# A nanobody against a Bacteroidota STAS/SEC14 domain protein

The surface this nanobody covers is mostly helical, with aliphatic and aromatic side chains set among charged and polar ones. It belongs to a STAS/SEC14 domain-containing protein from Bacteroidota. All structures and outcomes here are computed, not measured, with each mutation's effect inferred from how a model rates the predicted interface.

Target: MKTVFEEDYLICHFDEESKVLHHIWKDKAKGDNFRKGLLKVYDTYIALKKDHPGLHWLADTRKLSVLPLADQQWLDDTWNELLFVQAGVKTHAVIIGDDAFAKYAMEKFKNTMNKRYASQQIKLETFVDEREAYDWFKKLNREG

Starting nanobody: EVQLVESGGGLVQAGGSLRLSCVASGIDFEYFVIAWYRQPPGNERDWVATIGMGNKHDADSVKGRFTVSRDNAKNTLYLQMNSLEPEDTATYYCWDPIDFIWGQGTLVTVSS

Predicted complex (target, then binder):
């Protein structure tokens, strides 16, 4: 695993063995740096995908604060299209906090995205720890 | 305030070429991802190509024929369109996903 970039609000790693682009939100990732941070991970994904077909996307959101409504709408209306249609991400995991609200919100999001992007054949899963997410990606690598 | 202005559209014969420009103002070009979309008559907008901070990629339908580029000194994006087909007839838009801003569009008509 090597660090491909780091900001005060976000760190991004590439694990070549597991084929995972893994970004980790730090606290106070809000405002302009949230969307810019995601677009920087997006640009990095496009660069790495050229030499690593089947590259997986892993987001660690455990330190990410509740987003303003405008950013939530931007994720739904704009970001998911960039991610699943333009970049062509097929396999996406999110590491969430271990509390009932986070779990409920993420299950609803997961189900909505899997239905909305069914034609792209995406697999979106949520986990409460990093080990489970990597075990899932290793399983996908053996099957694919 | 972000503004995007497309130009360079027009009528061209099948097999021909056009270069579209998108002039952006109020954008920090160092940190932007900008996309080209097109809307064929009576249809939804379709993604064409995206250029980011250091990387670009395009839709399969235009791969090998269209090339996206940027000139940061002029705050301008380009879409070079070669080997045009009647199916490429559309209004072409540039788009800033950070600010959710669309340009007004430029019409490309490809005649058979």
């Amino acid at each position: 695993m090597k660090t491909v970039f780091e900001e005060d609000y976000l760190i991004c790693h590439f694990d070549e063995e597991s084929k995972v682009l893994h970004h980790i939100w730090k606290d106070k990732a809000k405002g302009d740096n949230f969307r810019k941070g995601l677009l920087k991970v997006y640009d990095t994904y496009i660069a790495l995908k050229k030499d690593h077909p089947g590259l997986h996307w892993l987001a660690d959101t455990r330190k990410l604060s509740v987003l303003p409504l405008a950013d939530q709408q931007w994720l739904d209306d704009t970001w998911n299209e960039l991610l699943f249609v333009q970049a062509g991400v097929k396999t996406h995991a999110v590491i969430i906090g271990d509390d009932a609200f986070a779990k409920y919100a993420m299950e609803k999001f997961k189900n909505t995205m899997n239905k909305r992007y069914a034609s792209q054949q995406i697999k979106l899963e949520t986990f409460v720890d990093e080990r489970e997410a990597y075990d899932w990606f290793k399983k996908l690598n053996r099957e694919g | 305030e972000v503004q995007l202005v497309e130009s360079g559209g027009g009528l061209v014969q099948a097999g021909g070429s056009l270069r579209l420009s998108c002039v952006a103002s109020g954008i920090d070009f160092e940190y932007f991802v900008i996309a080209w979309y097109r809307q064929p008559p009576g249809n939804e907008r379709d993604w064409v190509a995206t250029i980011g901070m250091g990387n670009k990629h395009d839709a399969d339908s235009v791969k090998g024929r269209f090339t996206v580029s940027r000139d940061n000194a002029k705050n301008t994006l380009y879409l070079q369109m070669n080997s045009l087909e009647p199916e490429d007839t559309a209004t072409y838009y540039c788009w800033d996903p950070i600010d959710f801003i669309w340009g007004q569009g430029t019409l490309v008509t490809v005649s058979s």

Numbering runs sequentially along each chain and follows no antibody scheme. Mutations are always in the nanobody, and each design is made from and compared with the incumbent, the best design so far.

1. P97→V lowers predicted affinity. In CDR3, the proline rests against target L82 and its backbone hydrogen-bonds to target W74. With valine, the model cannot place the nanobody reliably. Proline's ring restricts the backbone, so it may hold the loop in shape for these contacts.

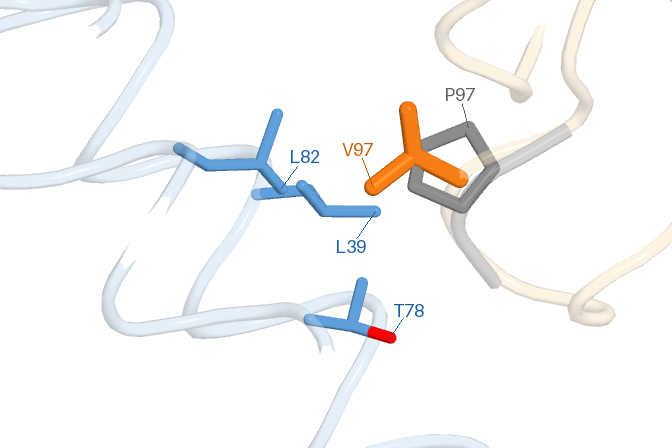
P97→V overlaid on the incumbent's pose near target L39, T78 and L82, with the old side chain gray, the new one orange and target residues blue. Here and below, any dashes link polar atoms that lie close in one sampled model; a bond that most other predictions lack is treated as absent in the text.

2. N55→D is computed to be unfavorable. This CDR2 asparagine hydrogen-bonds to target D43, including its backbone, and lies against D43 and A47. The variant's pose is uncertain, but aspartate would bring a negative charge up to another and probably be repelled.

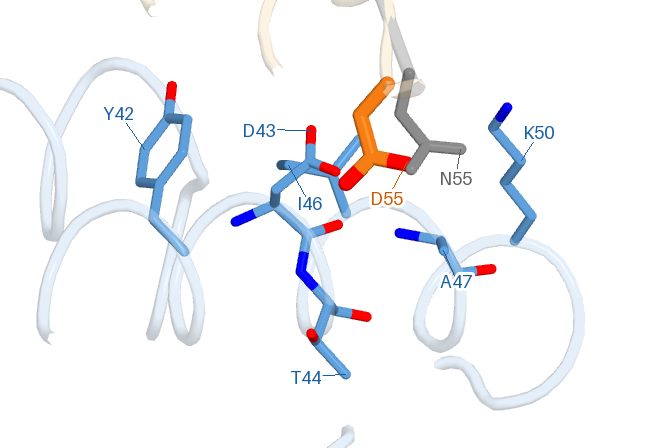
N55→D overlaid on the incumbent's pose, with target D43, I46 and A47.

3. P97→E is predicted to weaken binding. No dependable pose emerges to show whether the contacts with target W74 and L82 survive. Glutamate adds charge beside a leucine, but since valine also does worse, losing the proline ring is the simpler explanation.

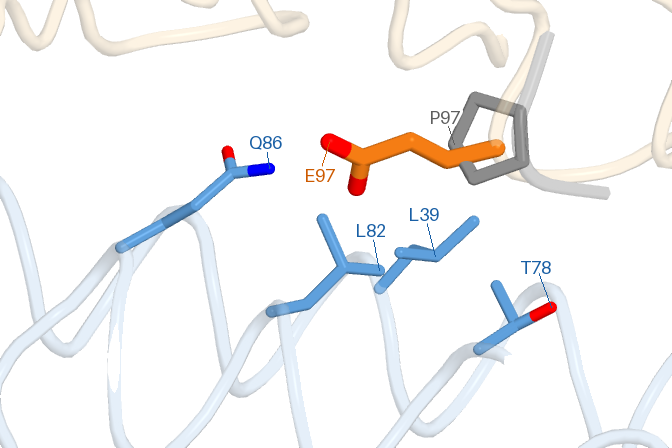
P97→E overlaid on the incumbent's pose, near target T78, L82 and Q86.

4. With I98→V, the nanobody is less likely to bind, by the model. The CDR3 isoleucine touches target L39 and makes a backbone hydrogen bond to R35. Valine is one carbon smaller and may fill this spot less well, though the pose is too uncertain to tell.

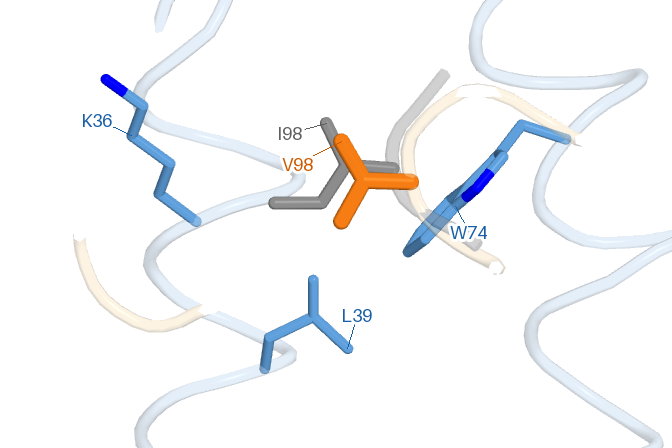
I98→V beside target K36, L39 and W74.

5. K56→M is predicted to destabilize the complex. The CDR2 lysine only grazes target I46 and K50, and the methionine variant has no well-defined placement. Such marginal contacts do not explain the result.

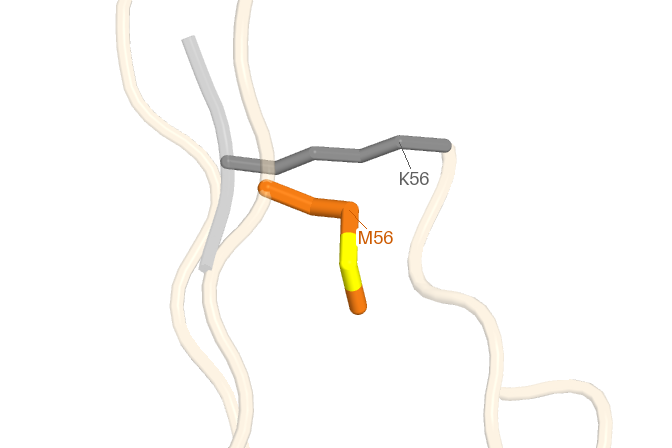
K56→M overlaid on the incumbent's pose, with no target residue near enough to draw.

6. M53→S makes predicted affinity fall. The CDR2 methionine lies across target L39, K40 and D43, where its long, flexible side chain can meet their nonpolar parts. Serine is probably too short to cover that surface, and the model loses confidence in the pose.

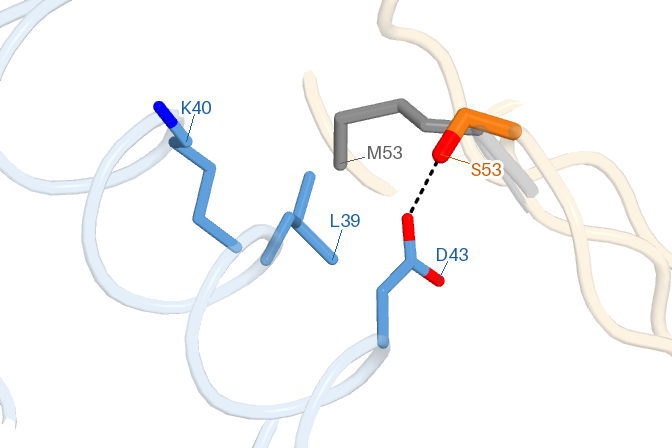
M53→S with target L39, K40 and D43.

7. T50→V is computed to be unfavorable. This CDR2 threonine hydrogen-bonds to target Q86, as do the nanobody's framework residues Y37 and W47. Valine has nearly the same shape but no hydroxyl. Its pose is unresolved, yet the comparison suggests that the polar group matters.

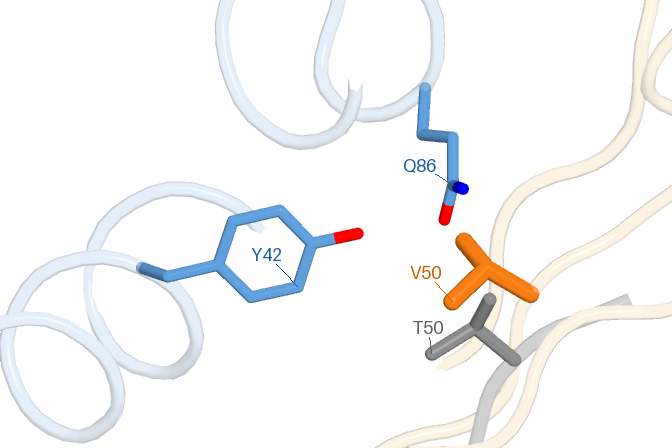
T50→V next to target Y42 and Q86.

8. I98→L raises predicted affinity sharply. Leucine keeps isoleucine's backbone hydrogen bond to target R35 and its contact with L39, and now also nestles against R35 and K36. Arginine and lysine have hydrocarbon stems that suit a nonpolar neighbor. Leucine branches farther from the backbone than isoleucine or valine, which probably helps it reach them. This design becomes the incumbent.

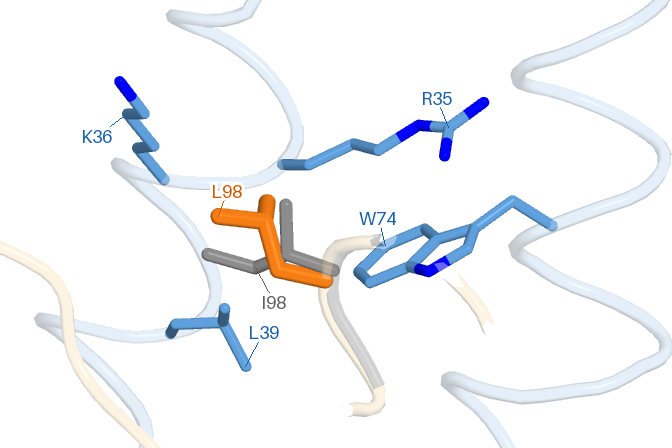
I98→L among target R35, K36, L39 and W74.

9. N55→S is predicted to weaken binding greatly. In the incumbent, asparagine hydrogen-bonds to target D43 through side-chain and backbone atoms, and touches D43, I46 and A47. The shorter serine may not sustain that network in this sequence context, but without a reliable pose the cause stays open.

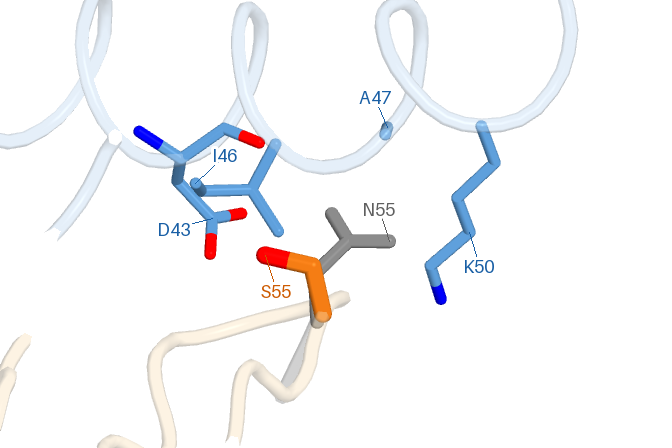
N55→S overlaid on the incumbent's pose, near target D43, I46, A47 and K50.

10. W95→D leaves the nanobody much less likely to bind, by the model. The CDR3 tryptophan sits against target T78, and the model finds no convincing arrangement for the variant. Replacing a broad aromatic ring with a small charged group probably removes packing and may also disturb the loop.

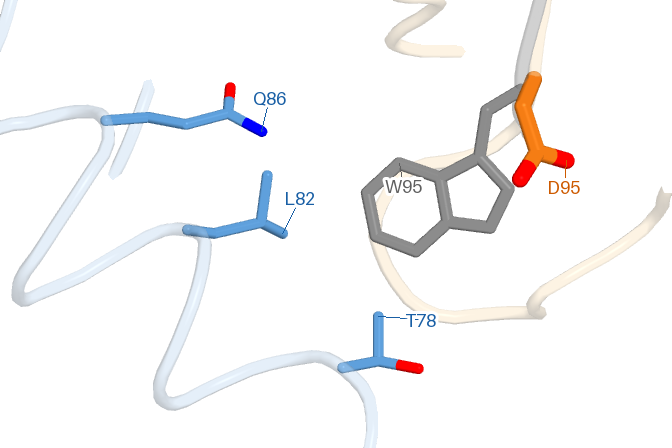
W95→D overlaid on the incumbent's pose, by target T78, L82 and Q86.

11. D28→F causes a steep fall in predicted affinity. The CDR1 aspartate forms a salt bridge with target K36, whereas phenylalanine makes no lasting contact. Nanobody Y31 also loses its packing on K36, and nanobody G54 its backbone hydrogen bond to target D43. The charge pair may help position more than its own loop.

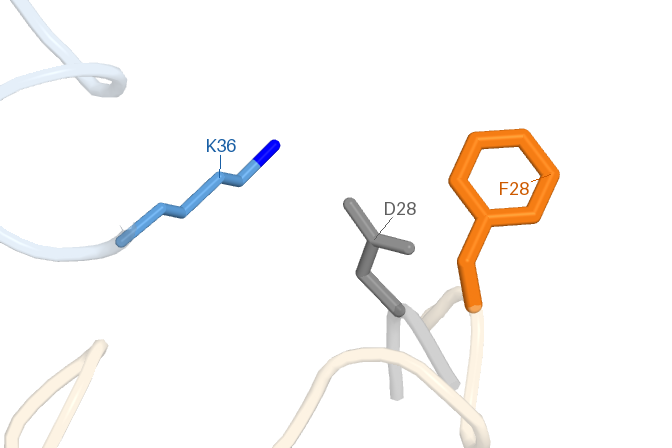
D28→F opposite target K36.

12. H57→N is predicted to stabilize the complex. The CDR2 histidine hydrogen-bonds to target Y42 and rests on I46 and Q86. Asparagine keeps only the I46 contact and adds a hydrogen bond to the backbone of Q86, while nanobody T50 now packs against Y42. A compact, neutral amide seems to fit better between these residues. The mutation joins L98 in the incumbent.

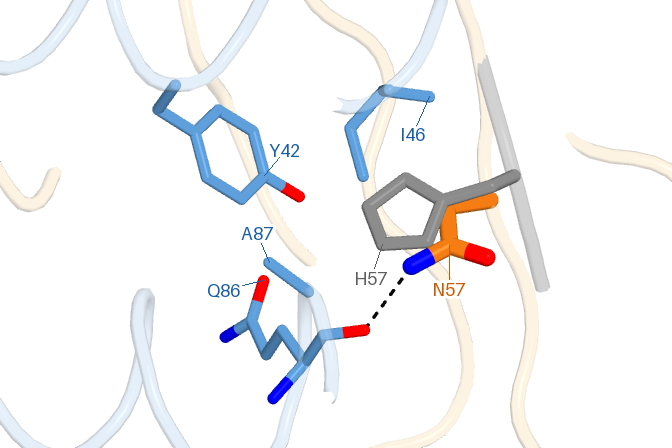
H57→N among target Y42, I46, Q86 and A87.

13. N55→M + P97→W is computed to be strongly unfavorable. Methionine lacks the amide that N55 offers target D43, and tryptophan is far bulkier than the proline beside target L82. The pose is indeterminate, and either mutation, or both, could be responsible.

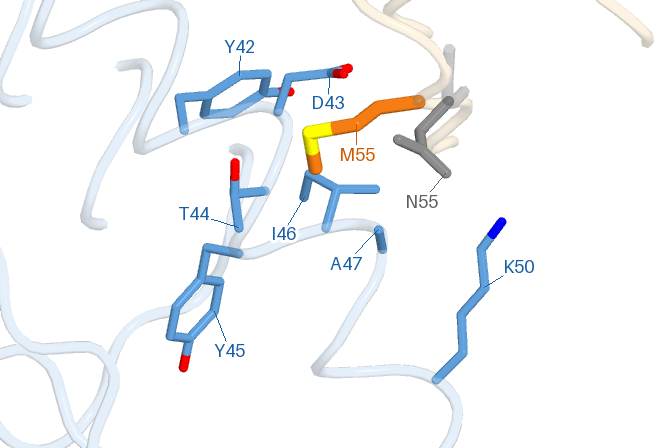
N55→M overlaid on the incumbent's pose, near target D43, I46 and A47.

14. D28→L lowers predicted affinity. Like phenylalanine, leucine gives up the salt bridge to target K36 and finds no stable partner. Farther away, nanobody Y37 loses a hydrogen bond to target E81, and nanobody M53 comes off target L39 and K40. Both nonpolar replacements point to the value of the negative charge.

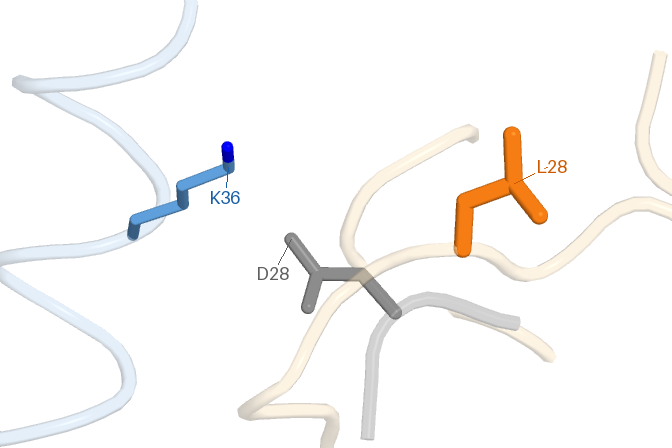
D28→L facing target K36.

15. T50→R is predicted to destabilize the complex severely. Threonine now touches target Y42 as well as hydrogen-bonding to Q86. Arginine can donate hydrogen bonds, but it is probably too long for this space, and the model settles on no clear pose.

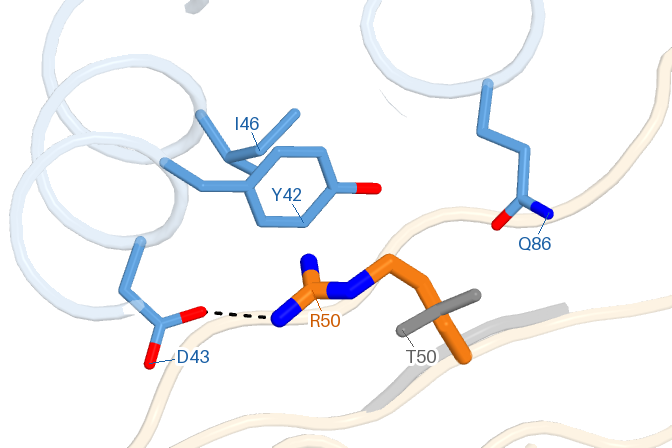
T50→R with target Y42, D43, I46 and Q86.

16. N55→S + F100→N is predicted to strengthen binding. Serine still hydrogen-bonds to target D43 and touches I46 and A47, but loses asparagine's packing on D43 and its bond to that residue's backbone. In CDR3, F100 brushes target D77 and T78, and N100 brushes only T78. Nanobody M53 loses contact with target L39. These contacts do not explain the gain. N55→S alone does far worse in design 9, but that design also has H57, so F100→N cannot simply take the credit. Both mutations enter the incumbent.

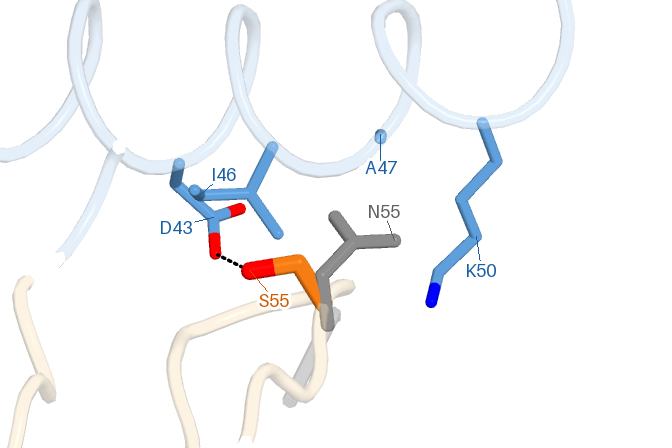
N55→S beside target D43, I46, A47 and K50.

17. T50→Y makes binding far less likely, by the model. Tyrosine keeps the contact with target Y42, but hydrogen-bonds to D43 in place of Q86. Nanobody S55 rearranges its bonding to D43, while nanobody V33 and Y37 lose packing on target Y42 and E81, respectively. Together with valine and arginine, this suggests that the position needs to be both small and polar.

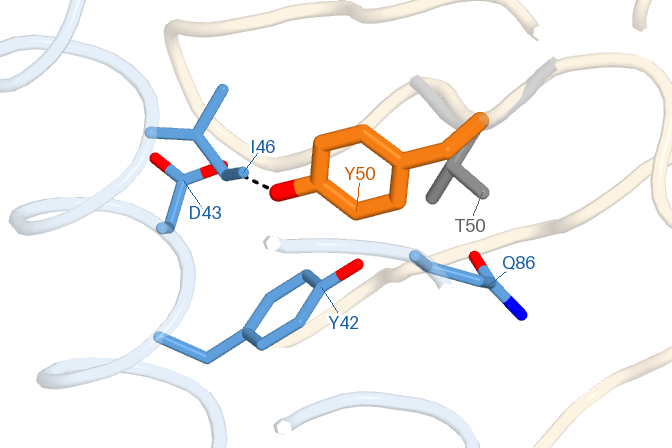
T50→Y among target Y42, D43, I46 and Q86.

18. With N57→R, predicted affinity drops substantially. Arginine keeps asparagine's contact with target I46 and its bond to the Q86 backbone, and even reaches A87. However, it brings a positive charge close to target K49, and nanobody Y37 and W95 lose their packing on target E81. Repulsion and extra bulk probably outweigh the added contact.

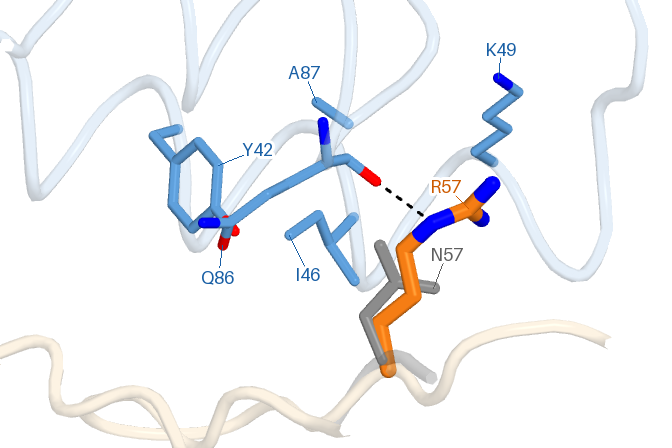
N57→R with target Y42, I46, K49, Q86 and A87.

The best design overall is design 16, which carries N55→S + H57→N + I98→L + F100→N. Its interface is modelled with confidence, and it is predicted to bind far better than the starting nanobody.

Final nanobody: EVQLVESGGGLVQAGGSLRLSCVASGIDFEYFVIAWYRQPPGNERDWVATIGMGSKNDADSVKGRFTVSRDNAKNTLYLQMNSLEPEDTATYYCWDPLDNIWGQGTLVTVSS

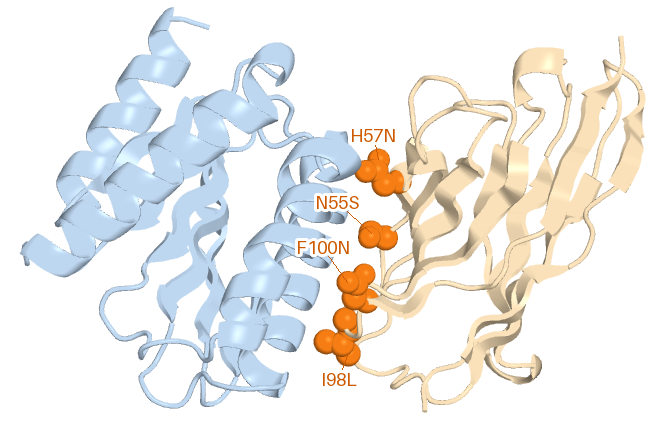
The final complex, with the target pale blue, the nanobody pale orange and side chains that differ from the start shown as orange spheres.

On this target, the predictions favor a binder that spans the helical stretches from R35 to A47 and from W74 to Q86. Target R35, K36 and L39 suit an aliphatic side chain with leucine's reach, here at nanobody position 98. Target K36 also favors an acidic partner, supplied by D28. Along target K40 and D43, the nanobody's long, nonpolar M53 provides packing, while its position 55 and nearby backbone make neutral hydrogen bonds to D43. Serine at 55 is favored only in the design that also has N57 and N100.

Target Q86 is a hub for hydrogen bonds, from nanobody Y37, W47, T50 and N57, and the predictions favor compact polar side chains at the last two positions. The nanobody's aromatic W95 covers target T78 and E81, and its rigid P97 meets target W74 and L82.

The predictions disfavor a negative charge beside target D43, a long positive side chain near target K49, and nonpolar replacements for the partner of target K36. In the nanobody, they argue against shrinking M53, W95 or residue 98, enlarging T50 or removing its hydroxyl, and replacing P97.